The starting design is a helical minibinder of 66 residues, and its target is a flavodoxin-like domain-containing protein from Chloroflexi bacterium 54-19.

Target sequence: MKTLVLYESKYGNTEMIAEAICAELGGTILNVSEFKLDHLTNVNLLVVGSPIHGWQPSAETVHFLSRLENKCLKGIYVAAFDTGYKTMMAGNAAPKILKMLEKAGGTQLAPTQKFIVTQSEGPLVSGELERAKTWGNYLKDVYDHKPQLAGAK

Starting binder: QFEELLDKMSDELMREIIEEMAETIGKRRPEGARRVRELKAQGRYKEAIILAVKLLKEIEAAEEAQ

The binder presents three helices. On helix 1, F2, L5 and L6 gather around the target's M89, joined by I49 from helix 4, while M9 in the following loop rests on target T87.

Helix 2 lies along the target's loops. Its L13 and I17 pack on target Y85, to which E16 makes a hydrogen bond. Further along, E20 leans on target H53, E23 hydrogen-bonds to that histidine, and T24 bonds to the backbone of target G54 while touching Q56. Finally, M21 and the helix 4 residues V53, L56, K57 and E60 surround the target's W55.

All the structures and binding effects we will discuss are computed estimates, and only experiments could confirm them.

## Positions 13, 53 and 57

We begin with L13F+V53W+K57W, and predicted affinity falls sharply. In the starting design, L13 sits against target Y85, and V53 and K57 against target W55. With aromatic rings at all three positions, the mutant has no reliable docked structure. Two new tryptophans may crowd the target's own, but we cannot separate the three mutations.

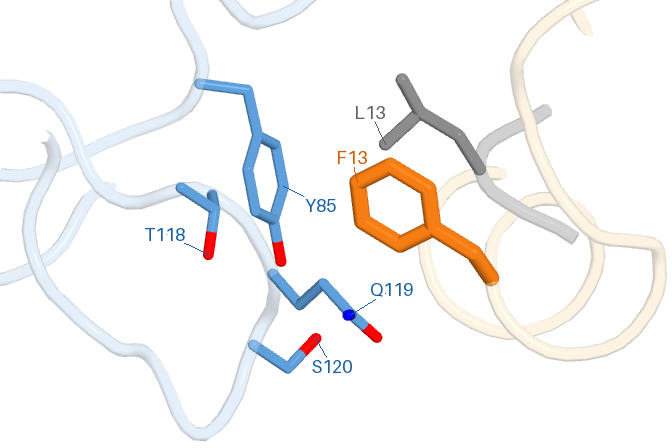
L13F beside target Y85, T118, Q119 and S120, with the old side chain in gray, the new one in orange and target residues in blue. The close-ups each come from a single predicted structure, whose polar contacts are dashed; a bond that most other predictions lack is treated as absent in the text.

## Positions 24 and 49

T24I+I49V is predicted to be very damaging. Isoleucine lacks the hydroxyl that lets threonine hydrogen-bond to the backbone of target G54, and valine shortens a side chain that reached target M89. Either could matter, but the mutant's placement is too uncertain for us to inspect its contacts.

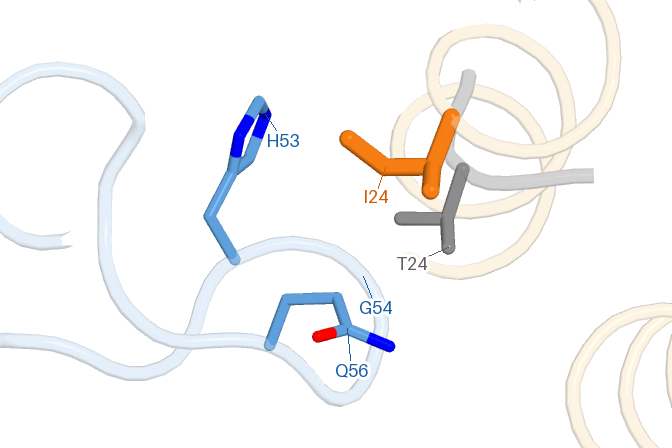
T24I with target H53, G54 and Q56.

## Positions 2 and 17

With F2Y+I17L, predicted affinity rises. The tyrosine on helix 1 keeps the contact with target M89 and adds M88. The leucine on helix 2, which branches further from the backbone than isoleucine, stays on target Y85 and also reaches A90. The binder's V53 now touches M89 too. A fuller hydrophobic fit is the likely reason, and both mutations go forward in the running best.

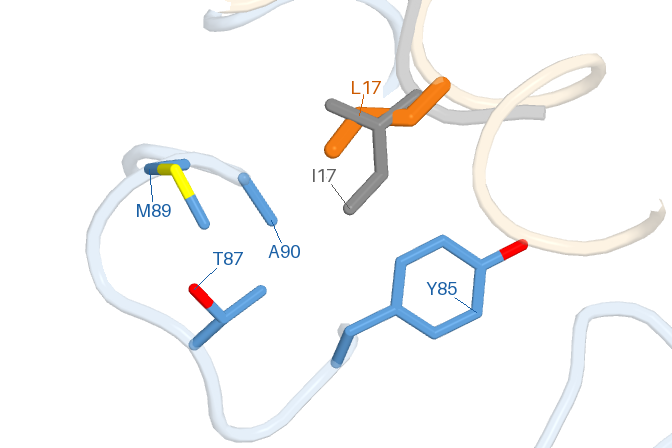
I17L among target Y85, T87, M89 and A90.

## Positions 6, 17 and 24

Next comes L6I+L17F+T24L, which ranks far lower than the running best. It reshapes the side chain on target M89, puts a ring where leucine fitted against target Y85 and A90, and removes the hydroxyl near target G54. No dependable binding mode emerges, so crowding and a lost hydrogen bond remain guesses.

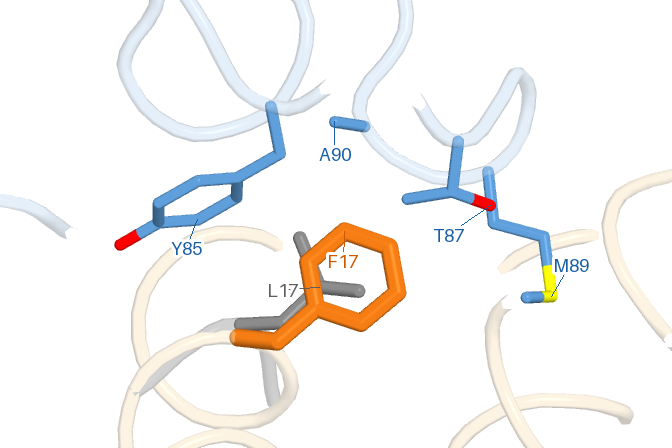
L17F near target Y85, T87, M89 and A90, with the mutant laid onto the earlier design's pose.

## Positions 9, 16 and 53

For M9W+E16T+V53W, predicted affinity decreases steeply. W9 packs on target Y85 and T87, where methionine had only been grazing M89, and W53 retains valine's partners, target W55 and M89. But the short T16 gives up glutamate's hydrogen bonds to target Y85 and S120, and the binder's L6 leaves M89 as I49 returns to it. The added bulk apparently cannot make up for these losses.

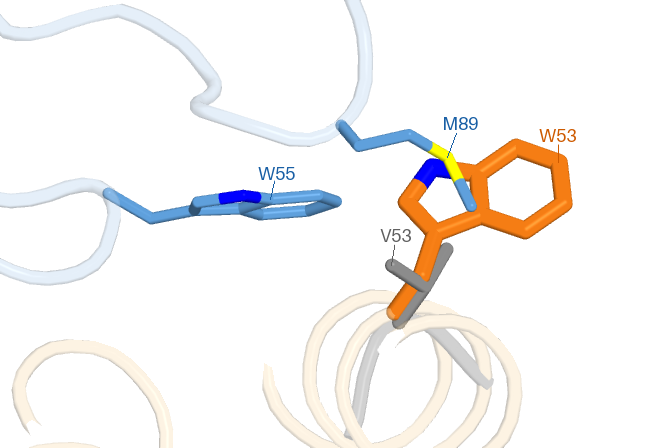
V53W beside target W55 and M89.

## Position 5

The single mutation L5E is predicted to be advantageous. In the running best, this helix 1 leucine only brushes target M88 and M89. Glutamate instead packs against target T87 and hydrogen-bonds to it. We can credit this one change, probably because it trades an underused hydrophobic group for a specific polar contact. E5 joins the running best.

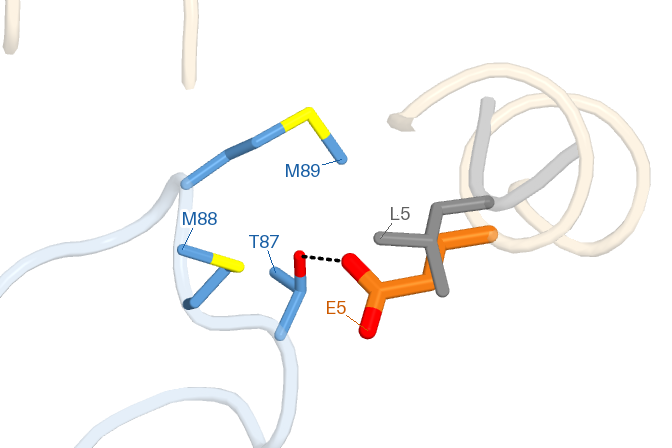
L5E with target T87, M88 and M89.

## Positions 2 and 24

Y2D+T24Y brings a large fall in predicted affinity. Aspartate, short and charged, makes no lasting contact where tyrosine covered target M88 and M89. At position 24, tyrosine still touches target Q56 but loses the hydrogen bond and packing at G54. The neighboring E23 also lets go of target H53, so both ends of the interface appear to loosen.

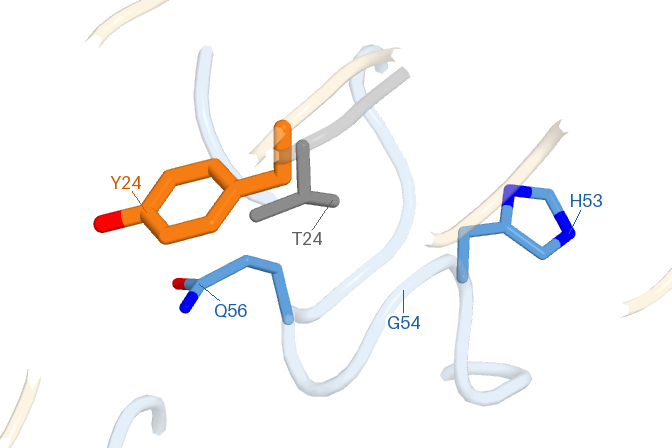
T24Y next to target H53, G54 and Q56.

## Positions 9, 17 and 23

The mutant M9K+L17E+E23D ranks much lower. K9 finds target Y85, but E17 hardly touches that ring and leaves A90, while D23 seems too short to reach target H53. The binder's L13 and E16 also lose their hold on Y85, though E16 gains a salt bridge to target K10, and T24 stops packing on target G54. A charge in the hydrophobic patch plausibly unsettles helix 2.

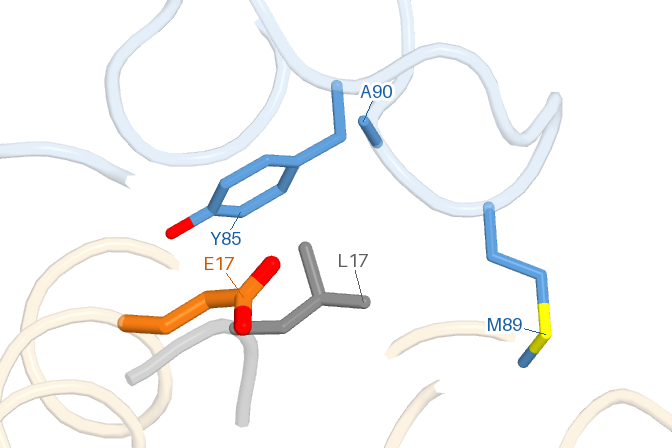
L17E facing target Y85, M89 and A90.

## Positions 12, 20 and 57

Predicted affinity increases with E12K+E20A+K57Q. E12 had no steady partner, whereas lysine forms a salt bridge with target E121. A20 still packs on target H53, and Q57 on target W55, now without their charges. The binder's E5 and M9 also settle onto target M89 and T87 respectively, although E16 ends up near the like charge of E121. The salt bridge is an attractive explanation, but it is not tested alone. All three mutations enter the running best.

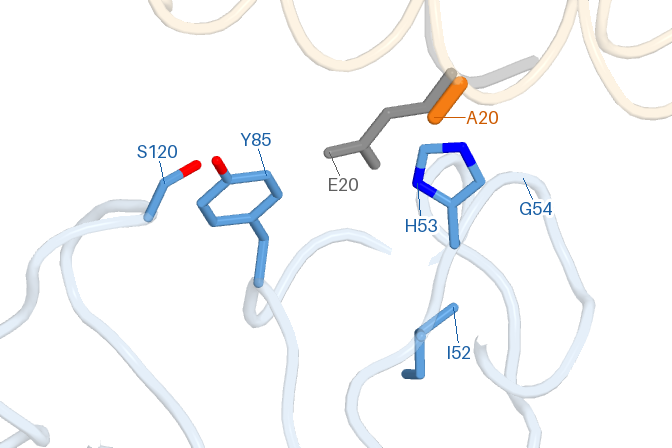
E20A with target I52, H53, G54, Y85 and S120.

## Positions 2, 17 and 20

Y2K+L17F+A20L is predicted to be severely damaging. The binder docks differently, and K2 has no stable contact where tyrosine lay on target M89. F17 leaves target Y85 and A90 for Q56, P57, V62, K96 and M100, with a backbone hydrogen bond to Q56. L20 moves from target H53 to Q56. These contacts belong to another pose, and suggest that the original one accommodates this combination poorly.

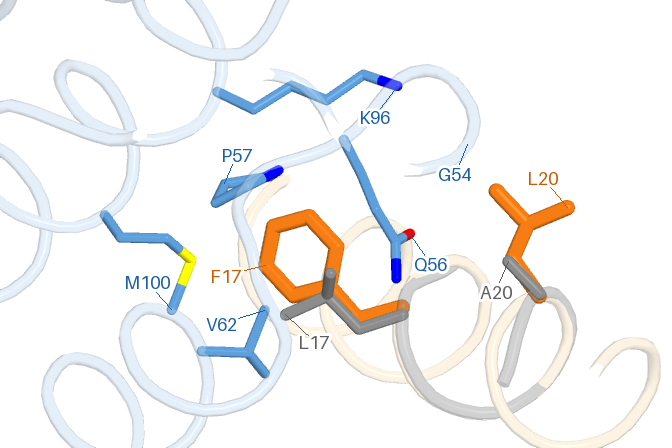
L17F and A20L near target G54, Q56, P57, V62, K96 and M100, with the old binder laid onto the new pose.

## Positions 9, 12 and 16

When we turn to M9Y+K12Q+E16A, predicted affinity falls. Tyrosine takes over methionine's contact with target T87, but neutral Q12 loses the salt bridge to target E121. Alanine removes the hydrogen bonds to target Y85 and S120, and the binder's T24 no longer packs on target G54. Any relief of repulsion between E16 and E121 seems to be outweighed.

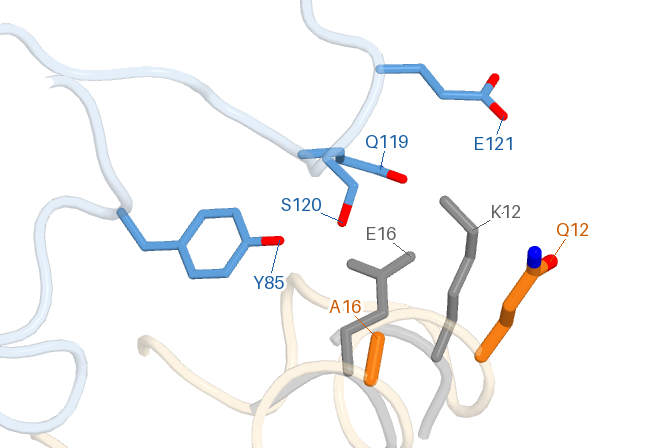
E16A and K12Q opposite target Y85, Q119, S120 and E121.

## Positions 6, 21 and 60

L6V+M21F+E60Y ranks well below the running best. V6 still reaches target M89, although the binder's E5 no longer does. F21 packs on target G54 instead of W55. Y60 stays against W55 and hydrogen-bonds to its backbone and to target Q56, but forfeits the salt bridge that glutamate makes with target K96. That bridge and the flexible methionine may be worth more than the new bonds.

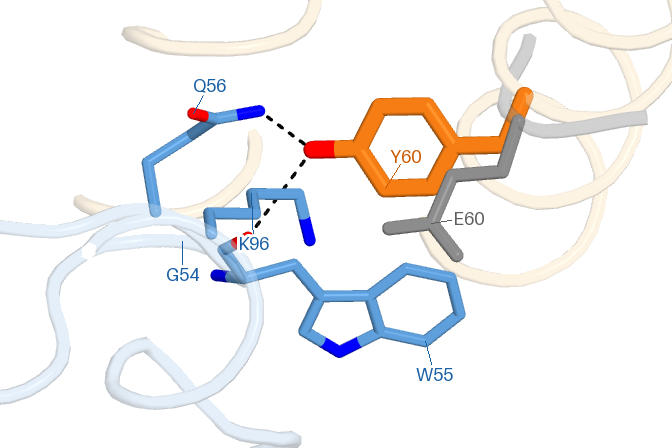
E60Y with target G54, W55, Q56 and K96.

## Positions 12, 16 and 20

With K12R+E16K+A20M, predicted affinity decreases. Arginine keeps the bridge to target E121 and adds a hydrogen bond to Q119. M20 spans target H53 and Y85, and the binder's T24 gains a bond to the H53 backbone. However, K16 only skims target Y11, Y85 and S120, and the binder's M21 comes off target W55. Losing glutamate's hydrogen bonds may again be the cost, even with a charge better matched to E121.

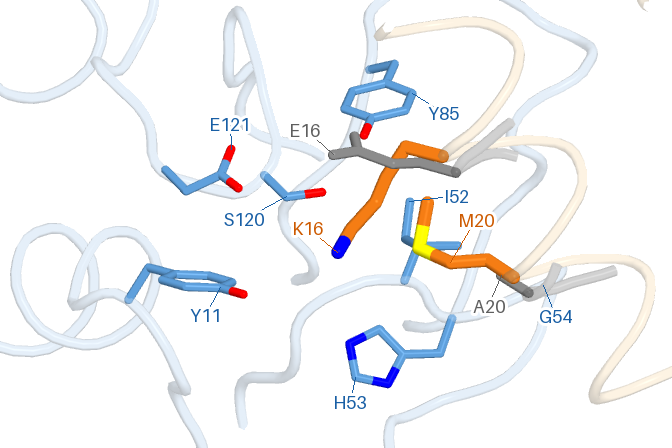
E16K and A20M among target Y11, I52, H53, G54, Y85, S120 and E121.

## Positions 5 and 16

E5L+E16P is predicted to be damaging. Restoring leucine gives up the hydrogen bond to target T87 and the packing on T87 and M89, and the binder's M9 slips off T87 too. Proline cannot reproduce glutamate's bonds to target Y85 and S120, and it may also distort helix 2.

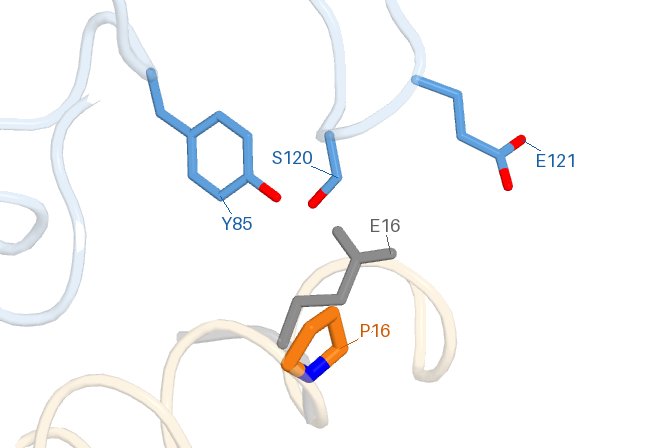
E16P near target Y85, S120 and E121.

## Position 56

On its own, L56H ranks lower. Histidine still packs on target W55, but its neighbors rearrange. The binder's V53 and Q57 lose the tryptophan, while T24 and I25 pick it up, and T24 leaves target Q56. A flat, polar ring appears to support this pocket less well than leucine does.

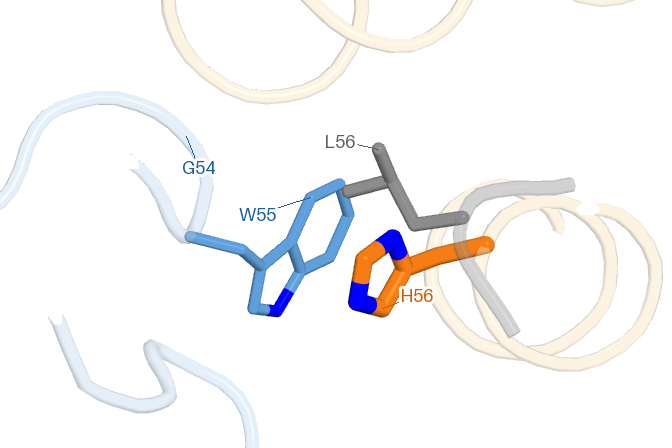
L56H beside target G54 and W55.

## Positions 5 and 60

Predicted affinity goes down with E5R+E60Q. Arginine loses the hydrogen bond to target T87 and makes only glancing contact with M88 and M89. Glutamine remains on target W55 but has no charge to pair with K96. The binder's M9 and M21 also leave T87 and W55 respectively. Either missing carboxylate could account for the decline.

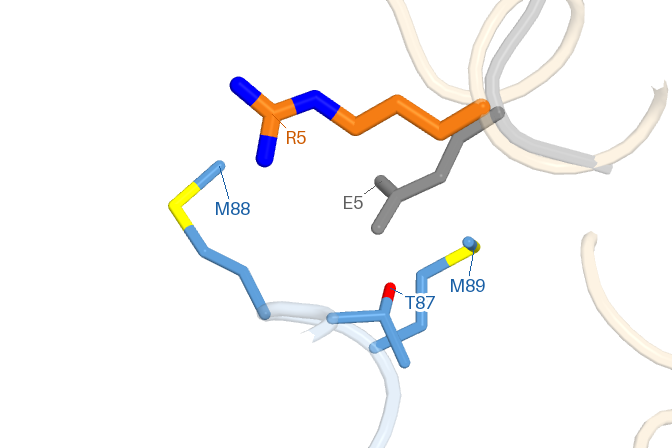
E5R with target T87, M88 and M89.

## Positions 6, 12 and 53

The combination L6I+K12H+V53L ranks lower as well. I6 keeps target M89, and L53 keeps both W55 and M89. Histidine, shorter than lysine and mostly neutral, just grazes target Q119 and E121. The missing salt bridge is a reasonable suspect, though here too the binder's M9 and M21 lose target T87 and W55.

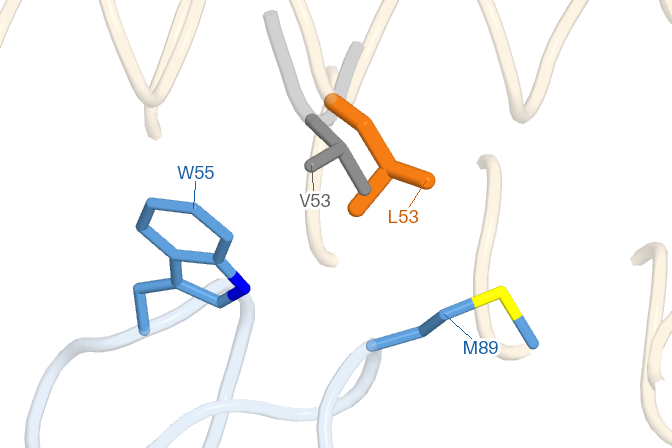
V53L next to target W55 and M89.

## Position 60

E60D is predicted to be tolerated, ranking about level with the running best. The shorter aspartate stops packing on target W55 but preserves the salt bridge to K96. This suggests that the packing is dispensable here as long as the charge remains. The running best keeps E60.

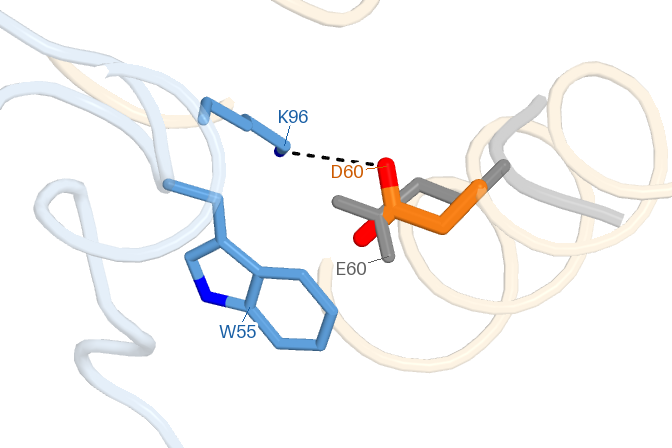
E60D with target W55 and K96.

## What this target wants

The best design overall carries F2Y+L5E+E12K+I17L+E20A+K57Q. Its predicted affinity is far higher than that of the start, and its interface is modelled with confidence.

Final binder: QYEEELDKMSDKLMRELIEAMAETIGKRRPEGARRVRELKAQGRYKEAIILAVKLLQEIEAAEEAQ

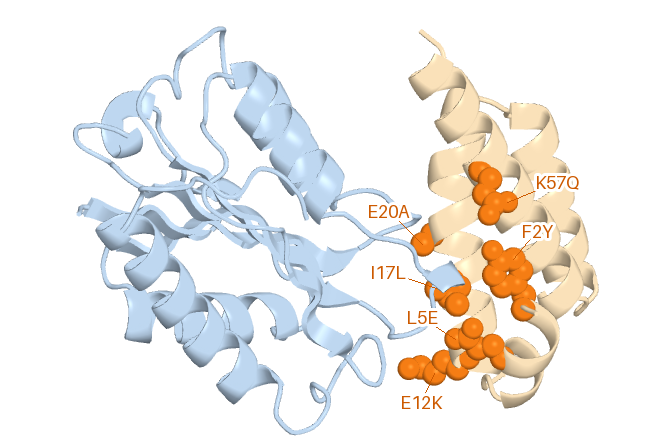
The whole final complex, with the target in pale blue, the binder in pale orange and the side chains that differ from the start as orange spheres.

The predictions favor hydrophobic side chains of moderate size at the center: L13 and L17 on target Y85, and M21, V53 and L56 around target W55. Y2 and L6 cover target M89, and M9 rests on T87. Small A20 suffices against target H53, as does neutral Q57 against W55.

Around this center, they favor well-placed polar groups. These are E5 for target T87, K12 for E121, E16 for Y85 and S120, E23 for H53, T24 for the G54 backbone, and either acidic residue at position 60 for K96. Single mutations support the choices at 5, 56 and 60, while the rest are inferred from combinations.

The predictions argue against large rings at binder positions 17, 21 and 53, charges at 2 and 17, and histidine at 56. Every mutant that replaces E16 or T24 also ranks lower, so preserve their hydrogen bonds before trying to add bulk.